Engineer: The target is an XRE family transcriptional regulator: MTYIDPVKWQEAQQAIRQQMLAQPRGYQARLAEKLGRTPGFVHQLAKGLVPIPVEHLDTILESLGLEYDVTIRPKTSSPESQI

The starting binder is: SKEVAERQSDHLIESAQKFLSENPGMTEAEKQEFLNAVGDIGYFLDELVEQEPGEEELTIEDAIKFFEKIIEELKSEENKAFIRRELEIFKALQ

In silico complex, binder last:
Amino acid sequence: MTYIDPVKWQEAQQAIRQQMLAQPRGYQARLAEKLGRTPGFVHQLAKGLVPIPVEHLDTILESLGLEYDVTIRPKTSSPESQI
Amino acid sequence: SKEVAERQSDHLIESAQKFLSENPGMTEAEKQEFLNAVGDIGYFLDELVEQEPGEEELTIEDAIKFFEKIIEELKSEENKAFIRRELEIFKALQ
């Protein structure tokens, strides 16, 4: 199992898409069946034409053998905003 | 550039992104039918080029018929025009 350092959501989506594109032929059709969607929908997700829907995220990650944790922390972009 | 297997669907995706950016006034219904059409064609194009010689079930003519079926099903004239241009590009590359 590969650990990925904490990243922003945009980078996480790109990593997920790369894992989807690396799957064997037939993966997109099998995932589509699992999601109750068409293979064309999965093609759009894998190619990055549409964002990954949150309601499908767990199923997509499971299909790739991945799981995730979320960390939310105070913004650190300005010292004055963090007294 | 390369050949290759992925080139046709990658071109389609790039052109679709440009079309969406150039047509911000599309209704949600028009946008959804556009995305469905692009996804279905893109998936078909990848299956066409990834099939192995002993598996041959898809031909260039099958792809043309699929493009034409999608065009007929679309309701937006602008969406039809986009897919027609993509069909002509596909034909020219064969």
């Amino acid at each position: 199992m590969t650990y990925i350092d904490p990243v922003k959501w945009q980078e996480a989506q790109q990593a997920i898409r790369q894992q989807m594109l690396a799957q064997p032929r037939g993966y997109q059709a099998r995932l589509a069946e699992k999601l109750g969607r068409t293979p064309g929908f999965v093609h759009q997700l894998a190619k990055g034409l549409v964002p990954i829907p949150v309601e499908h995220l767990d199923t997509i990650l499971e299909s790739l053998g991945l799981e995730y944790d979320v960390t939310i922390r105070p913004k650190t972009s300005s010292p004055e905003s963090q007294i | 550039s390369k050949e290759v297997a992925e080139r046709q669907s990658d071109h389609l995706i790039e052109s679709a992104q440009k079309f969406l950016s150039e047509n911000p006034g599309m209704t949600e219904a028009e946008k959804q039918e556009f995305l469905n059409a692009v996804g279905d064609i893109g998936y078909f194009l990848d299956e066409l080029v990834e099939q192995e010689p002993g598996e041959e079930e898809l031909t260039i003519e099958d792809a043309i018929k699929f493009f034409e079926k999608i065009i007929e099903e679309l309701k937006s004239e602008e969406n039809k025009a986009f897919i027609r241009r993509e069909l002509e590009i596909f034909k020219a590359l064969q």

Analyst: All structures and outcomes here are predictions, with no measured affinities behind them.

Engineer: What does Y43V+E47Q do in the binder?

Analyst: Predicted affinity falls sharply. In the starting design, binder Tyr43 rests against target Pro39 and His43, and binder Glu47 forms a salt bridge with target Arg25. The candidate has no reliable bound arrangement. Losing the ring, the charge or both could be responsible.

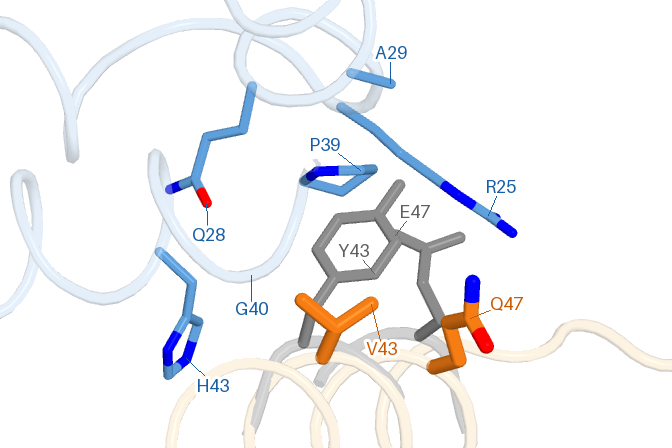
Y43V+E47Q near target Arg25, Pro39 and His43, with old side chains gray, new ones orange and target residues blue. Dashes in these pictures mark polar contacts in a single prediction; the text goes by what most predictions agree on, which may be fewer bonds.

Engineer: And L35F+G39S?

Analyst: It ranks far lower and cannot be placed reliably. Binder Leu35 normally lies against target Leu49 and Val50, while binder Gly39 skims target Gly40, His43 and Gln44. Both mutations add bulk to helix 2, so crowding is plausible.

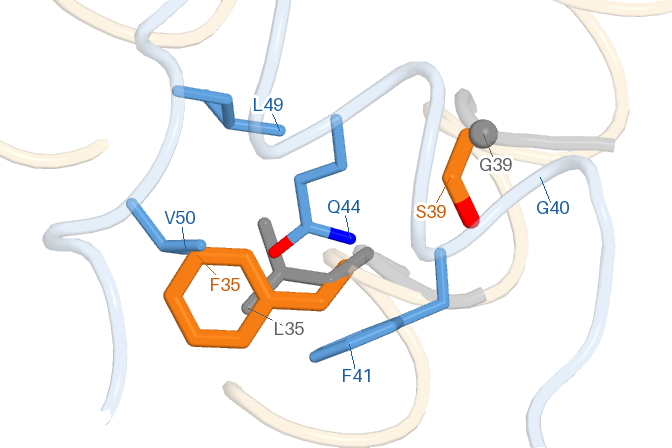
L35F+G39S beside target Gly40, Gln44, Leu49 and Val50.

Engineer: What about L35T?

Analyst: Predicted affinity rises greatly, and this becomes the template, the design that mutations are now added to. Threonine keeps the packing against target Leu49 and Val50, though this model loses the backbone hydrogen bond to target Gln44, and binder Ile13 and Asp46 loosen from target His43. A smaller, partly polar side chain may fit better, but the contacts don't explain the gain.

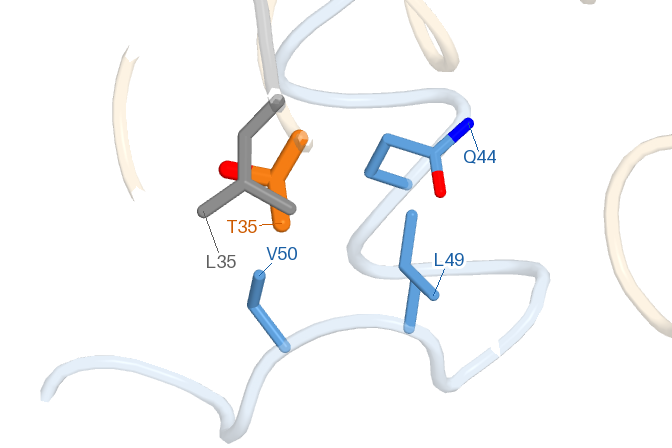
L35T with target Gln44, Leu49 and Val50.

Engineer: How does I13S+V38H fare?

Analyst: Predicted binding is much weaker, with no dependable complex. In the template, binder Ile13 leans on target Lys47, and binder Val38 on target Leu49. Polar replacements probably spoil this hydrophobic packing, though their effects can't be separated.

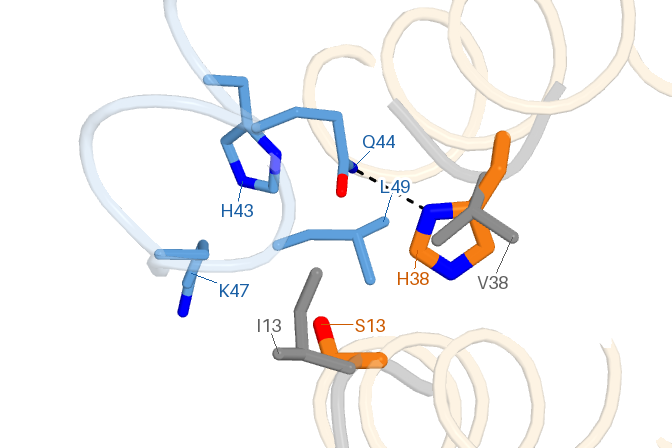
I13S+V38H near target Lys47 and Leu49.

Engineer: What happens with Q17K+D46Q?

Analyst: It ranks higher and becomes the template. Both old residues only grazed the target. Now binder Lys17, in helix 1, hydrogen-bonds to the backbone of target Lys47, while binder Gln46, in helix 2, hydrogen-bonds to target Gln28 and lies against target His43. Longer reach may help at either position.

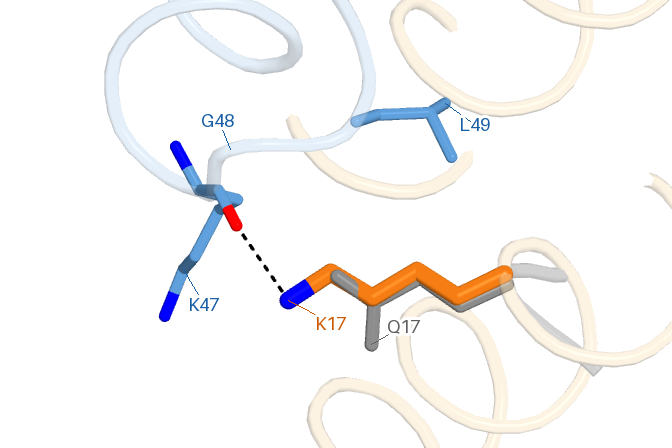
Q17K beside target Lys47, Gly48 and Leu49.

Engineer: And K17D+Y43V?

Analyst: The predicted effect is strongly negative, and the binder's placement becomes uncertain. Aspartate cannot donate lysine's hydrogen bond to the target Lys47 backbone, and valine lacks the ring that covers target Pro39 and His43. Either loss might account for it.

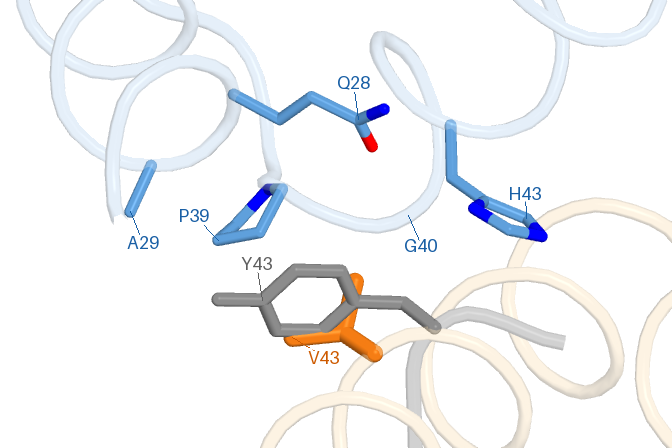
Y43V with target Pro39, Gly40 and His43.

Engineer: What does A16Q+E50D give?

Analyst: Much weaker predicted binding. Binder Asp50 keeps glutamate's contacts with target Arg25. Binder Gln16 gains a hydrogen bond to target Gln44 and presses on target Leu49, which alanine only brushed. However, binder Lys17 loses its hydrogen bond, and binder Thr35 leaves target Leu49 and Val50. The larger glutamine may be displacing its neighbours, though E50D could contribute.

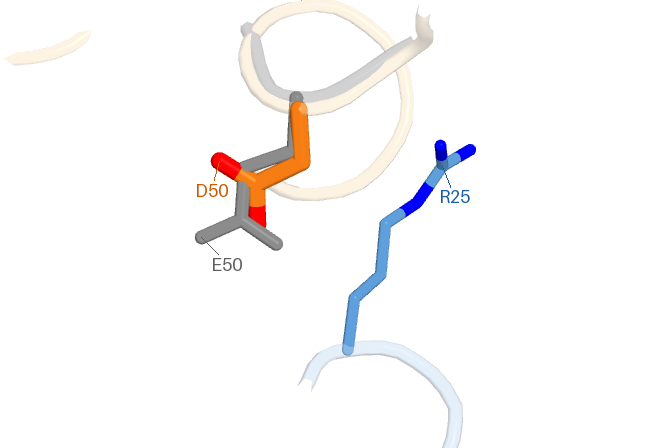
E50D beside target Arg25.

Engineer: What about E78K?

Analyst: Predicted affinity is essentially unchanged, so the template stays. This helix 4 position makes no lasting target contact with either charge.

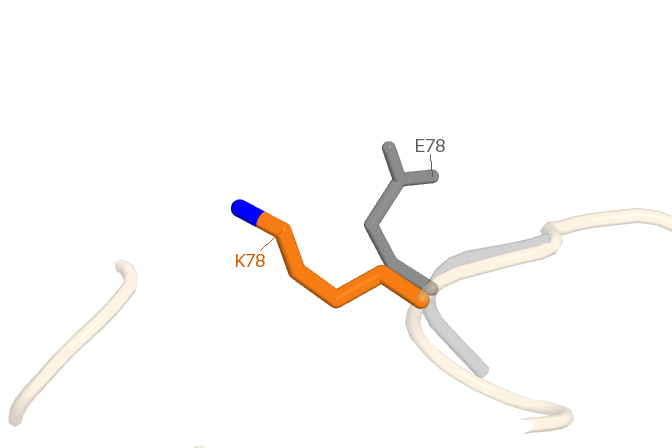
E78K, with no target residue close enough to draw.

Engineer: And S21A+F67Y?

Analyst: It ranks about level and isn't kept. Neither position, in helices 1 and 3, engages the target steadily. Binder Gln46 gains a hydrogen bond to target His43, without evident benefit.

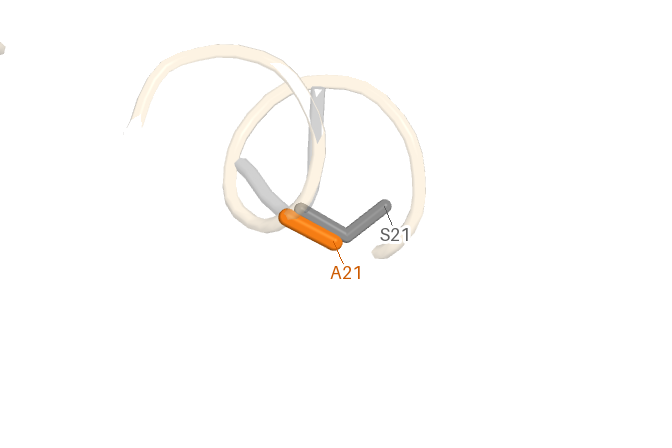
S21A, with no target residue nearby.

Engineer: S21A by itself?

Analyst: The predicted effect is neutral, and the template stands. Neither serine nor alanine holds a target contact here, so the hydroxyl appears dispensable.

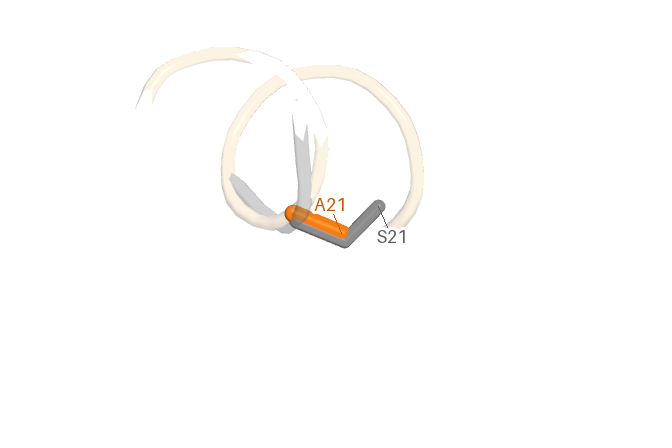
S21A, with no target residue in drawing range.

Engineer: How about Y43R+E55D?

Analyst: It is predicted to weaken binding greatly, leaving no trustworthy bound model. Arginine replaces the aromatic ring against target Pro39 and His43 with a flexible, charged chain. Shortening Glu55, in a binder loop, may also put its salt bridge partner, target Arg25, out of reach.

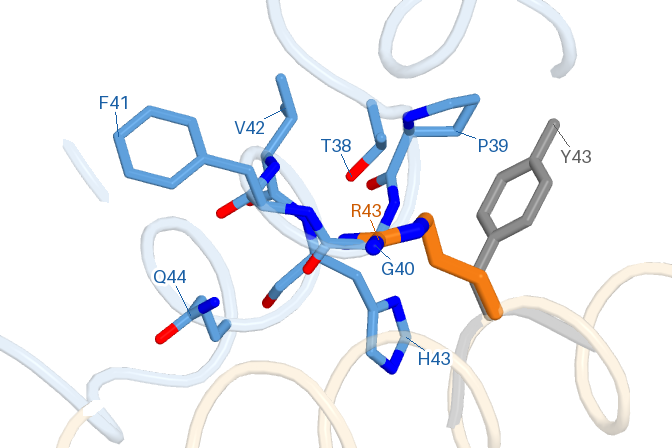
Y43R laid onto the earlier design's pose, near target Pro39 and His43.

Engineer: What comes of E14A+E72S?

Analyst: Predicted binding stays about the same, and neither mutation is carried forward. These positions in helices 1 and 3 lack persistent target contacts before and after, which probably explains the tolerance.

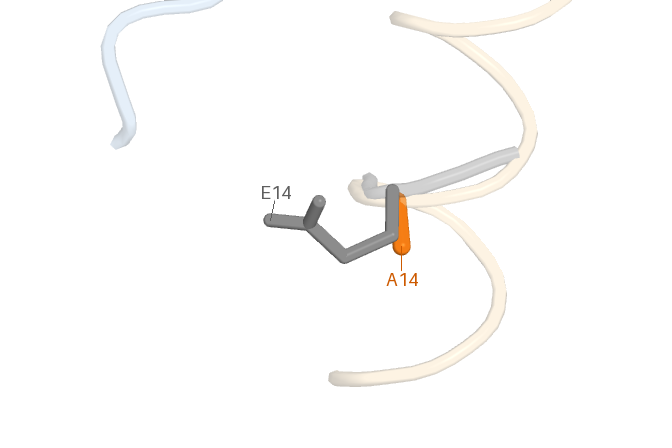
E14A, with no target residue near enough to show.

Engineer: And K17Y+E55Y?

Analyst: Predicted affinity falls steeply. Binder Tyr17 moves the hydrogen bond from the backbone of target Lys47 to that of Gly48, and rests against target Gly48 and Leu49. Binder Tyr55 loses the salt bridge to target Arg25, and binder Asn36 loses its hydrogen bond to target Gln44. The new packing apparently cannot compensate.

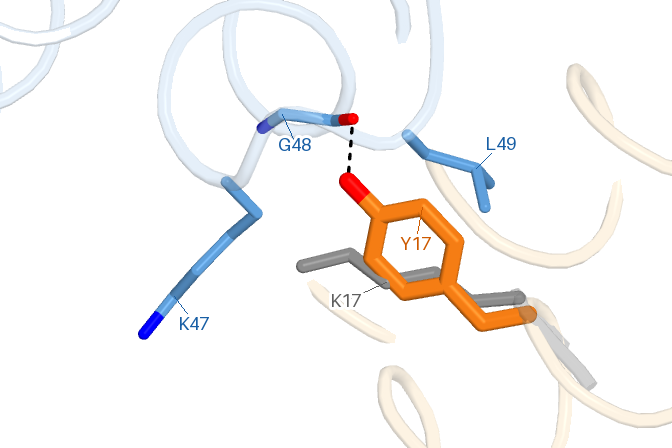
K17Y with target Lys47, Gly48 and Leu49.

Engineer: What does Q46H do?

Analyst: The candidate ranks far lower. Histidine still lies against target His43, but the hydrogen bond to target Gln28 disappears. This single mutation suggests that glutamine's flexible amide achieves a geometry the rigid ring cannot.

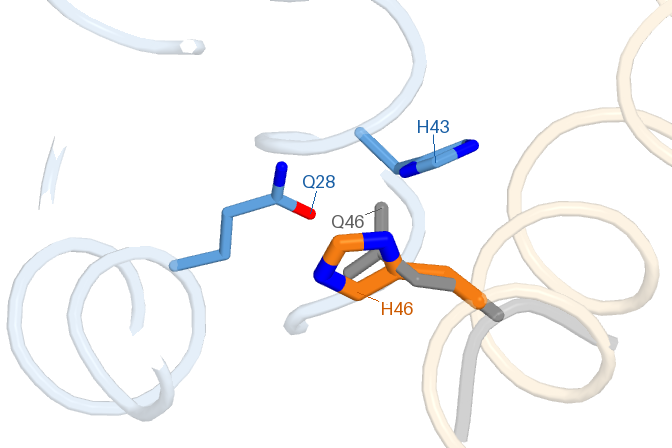
Q46H near target Gln28 and His43.

Engineer: What about V4I+L48I?

Analyst: The ranking hardly moves, so the template is retained. Both are conservative mutations without stable target contacts. The hydrogen bond between binder Gln46 and target His43 appears again, with no clear advantage.

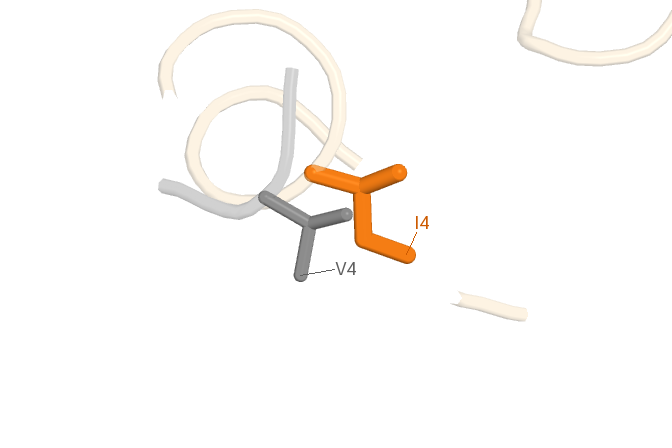
V4I, with no target residue close by.

Engineer: And Q46D+Q51P?

Analyst: Predicted binding is far weaker. Binder Asp46 hydrogen-bonds to target His43 but lacks the bond to target Gln28. Binder position 51, in a loop, only skirts target Arg25 either way, yet binder Glu47 and Glu55 both lose their salt bridges to that arginine. Proline may reshape the loop, or aspartate may shift the binder.

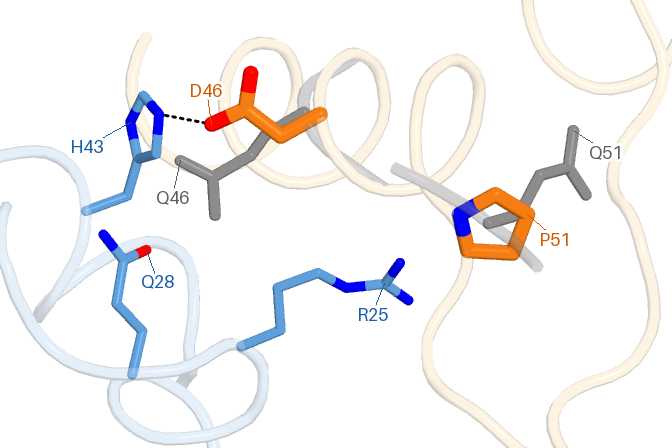
Q46D+Q51P with target Arg25, Gln28 and His43.

Engineer: How does A16L fare?

Analyst: Its predicted effect is large and negative. Leucine settles against target Leu49, which alanine scarcely reached, while binder Thr35 shifts from target Leu49 and Val50 to Gln44. The candidate containing A16Q lost the same packing, suggesting that bulk at binder position 16 competes for this hydrophobic patch.

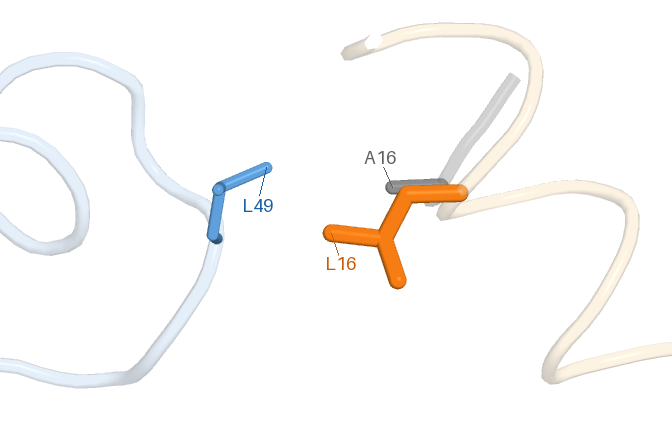
A16L beside target Leu49.

Engineer: And Q46R?

Analyst: Predicted affinity falls a long way. Arginine preserves the hydrogen bond to target Gln28 and the contact with target His43, even adding packing against that glutamine, but binder Glu50 no longer rests against target Arg25. The contacts don't fully explain the drop. Together with Q46H, it suggests that size, shape or charge matters here as well as hydrogen bonding.

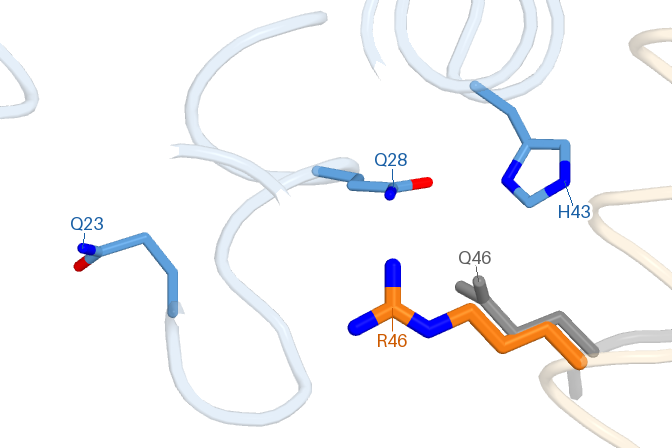
Q46R near target Gln23, Gln28 and His43.

Engineer: Which design is best overall?

Analyst: The template carrying L35T+Q17K+D46Q, which ranks far higher than the start and has a confidently predicted interface. Its sequence is: SKEVAERQSDHLIESAKKFLSENPGMTEAEKQEFTNAVGDIGYFLQELVEQEPGEEELTIEDAIKFFEKIIEELKSEENKAFIRRELEIFKALQ

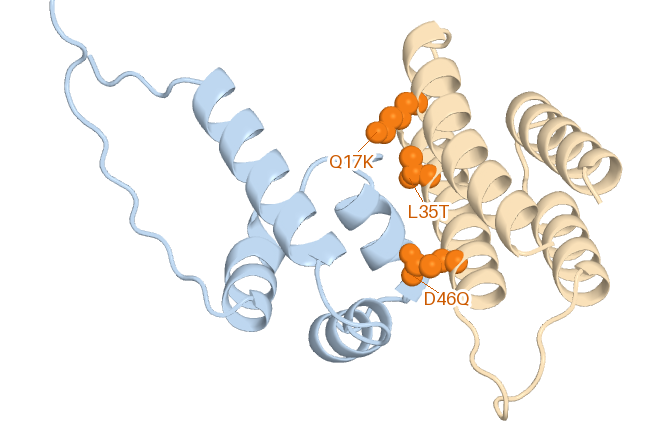
The final complex, with the target pale blue, the binder pale orange and side chains that differ from the start as orange spheres.

Engineer: What does this target want from a binder?

Analyst: The predictions favor modest side chains around target Leu49. Binder Leu20, Thr35 and Val38 cover it, while binder Ala16 stays small. Thr35 is the only individually isolated gain, and in the final model it also touches target Val50 and joins binder Asn36 in hydrogen-bonding to target Gln44. At target Lys47, binder Ile13 supplies hydrophobic packing and binder Lys17 a donor for the backbone.

Further along helix 2, they favor an aromatic binder Tyr43 against target Pro39 and His43, and a neutral amide, binder Gln46, spanning target Gln28 and His43. Acidic binder residues Glu47, Glu50 and Glu55 surround target Arg25. The preferences at binder positions 16, 35 and 46 rest on single mutations; the others are less certain.

The predictions argue against enlarging binder position 16, putting histidine or arginine at 46, or disturbing the tyrosine and acidic cluster. The mutations tried away from the interface change little, and an added contact is no assurance of stronger predicted binding, especially when existing ones give way.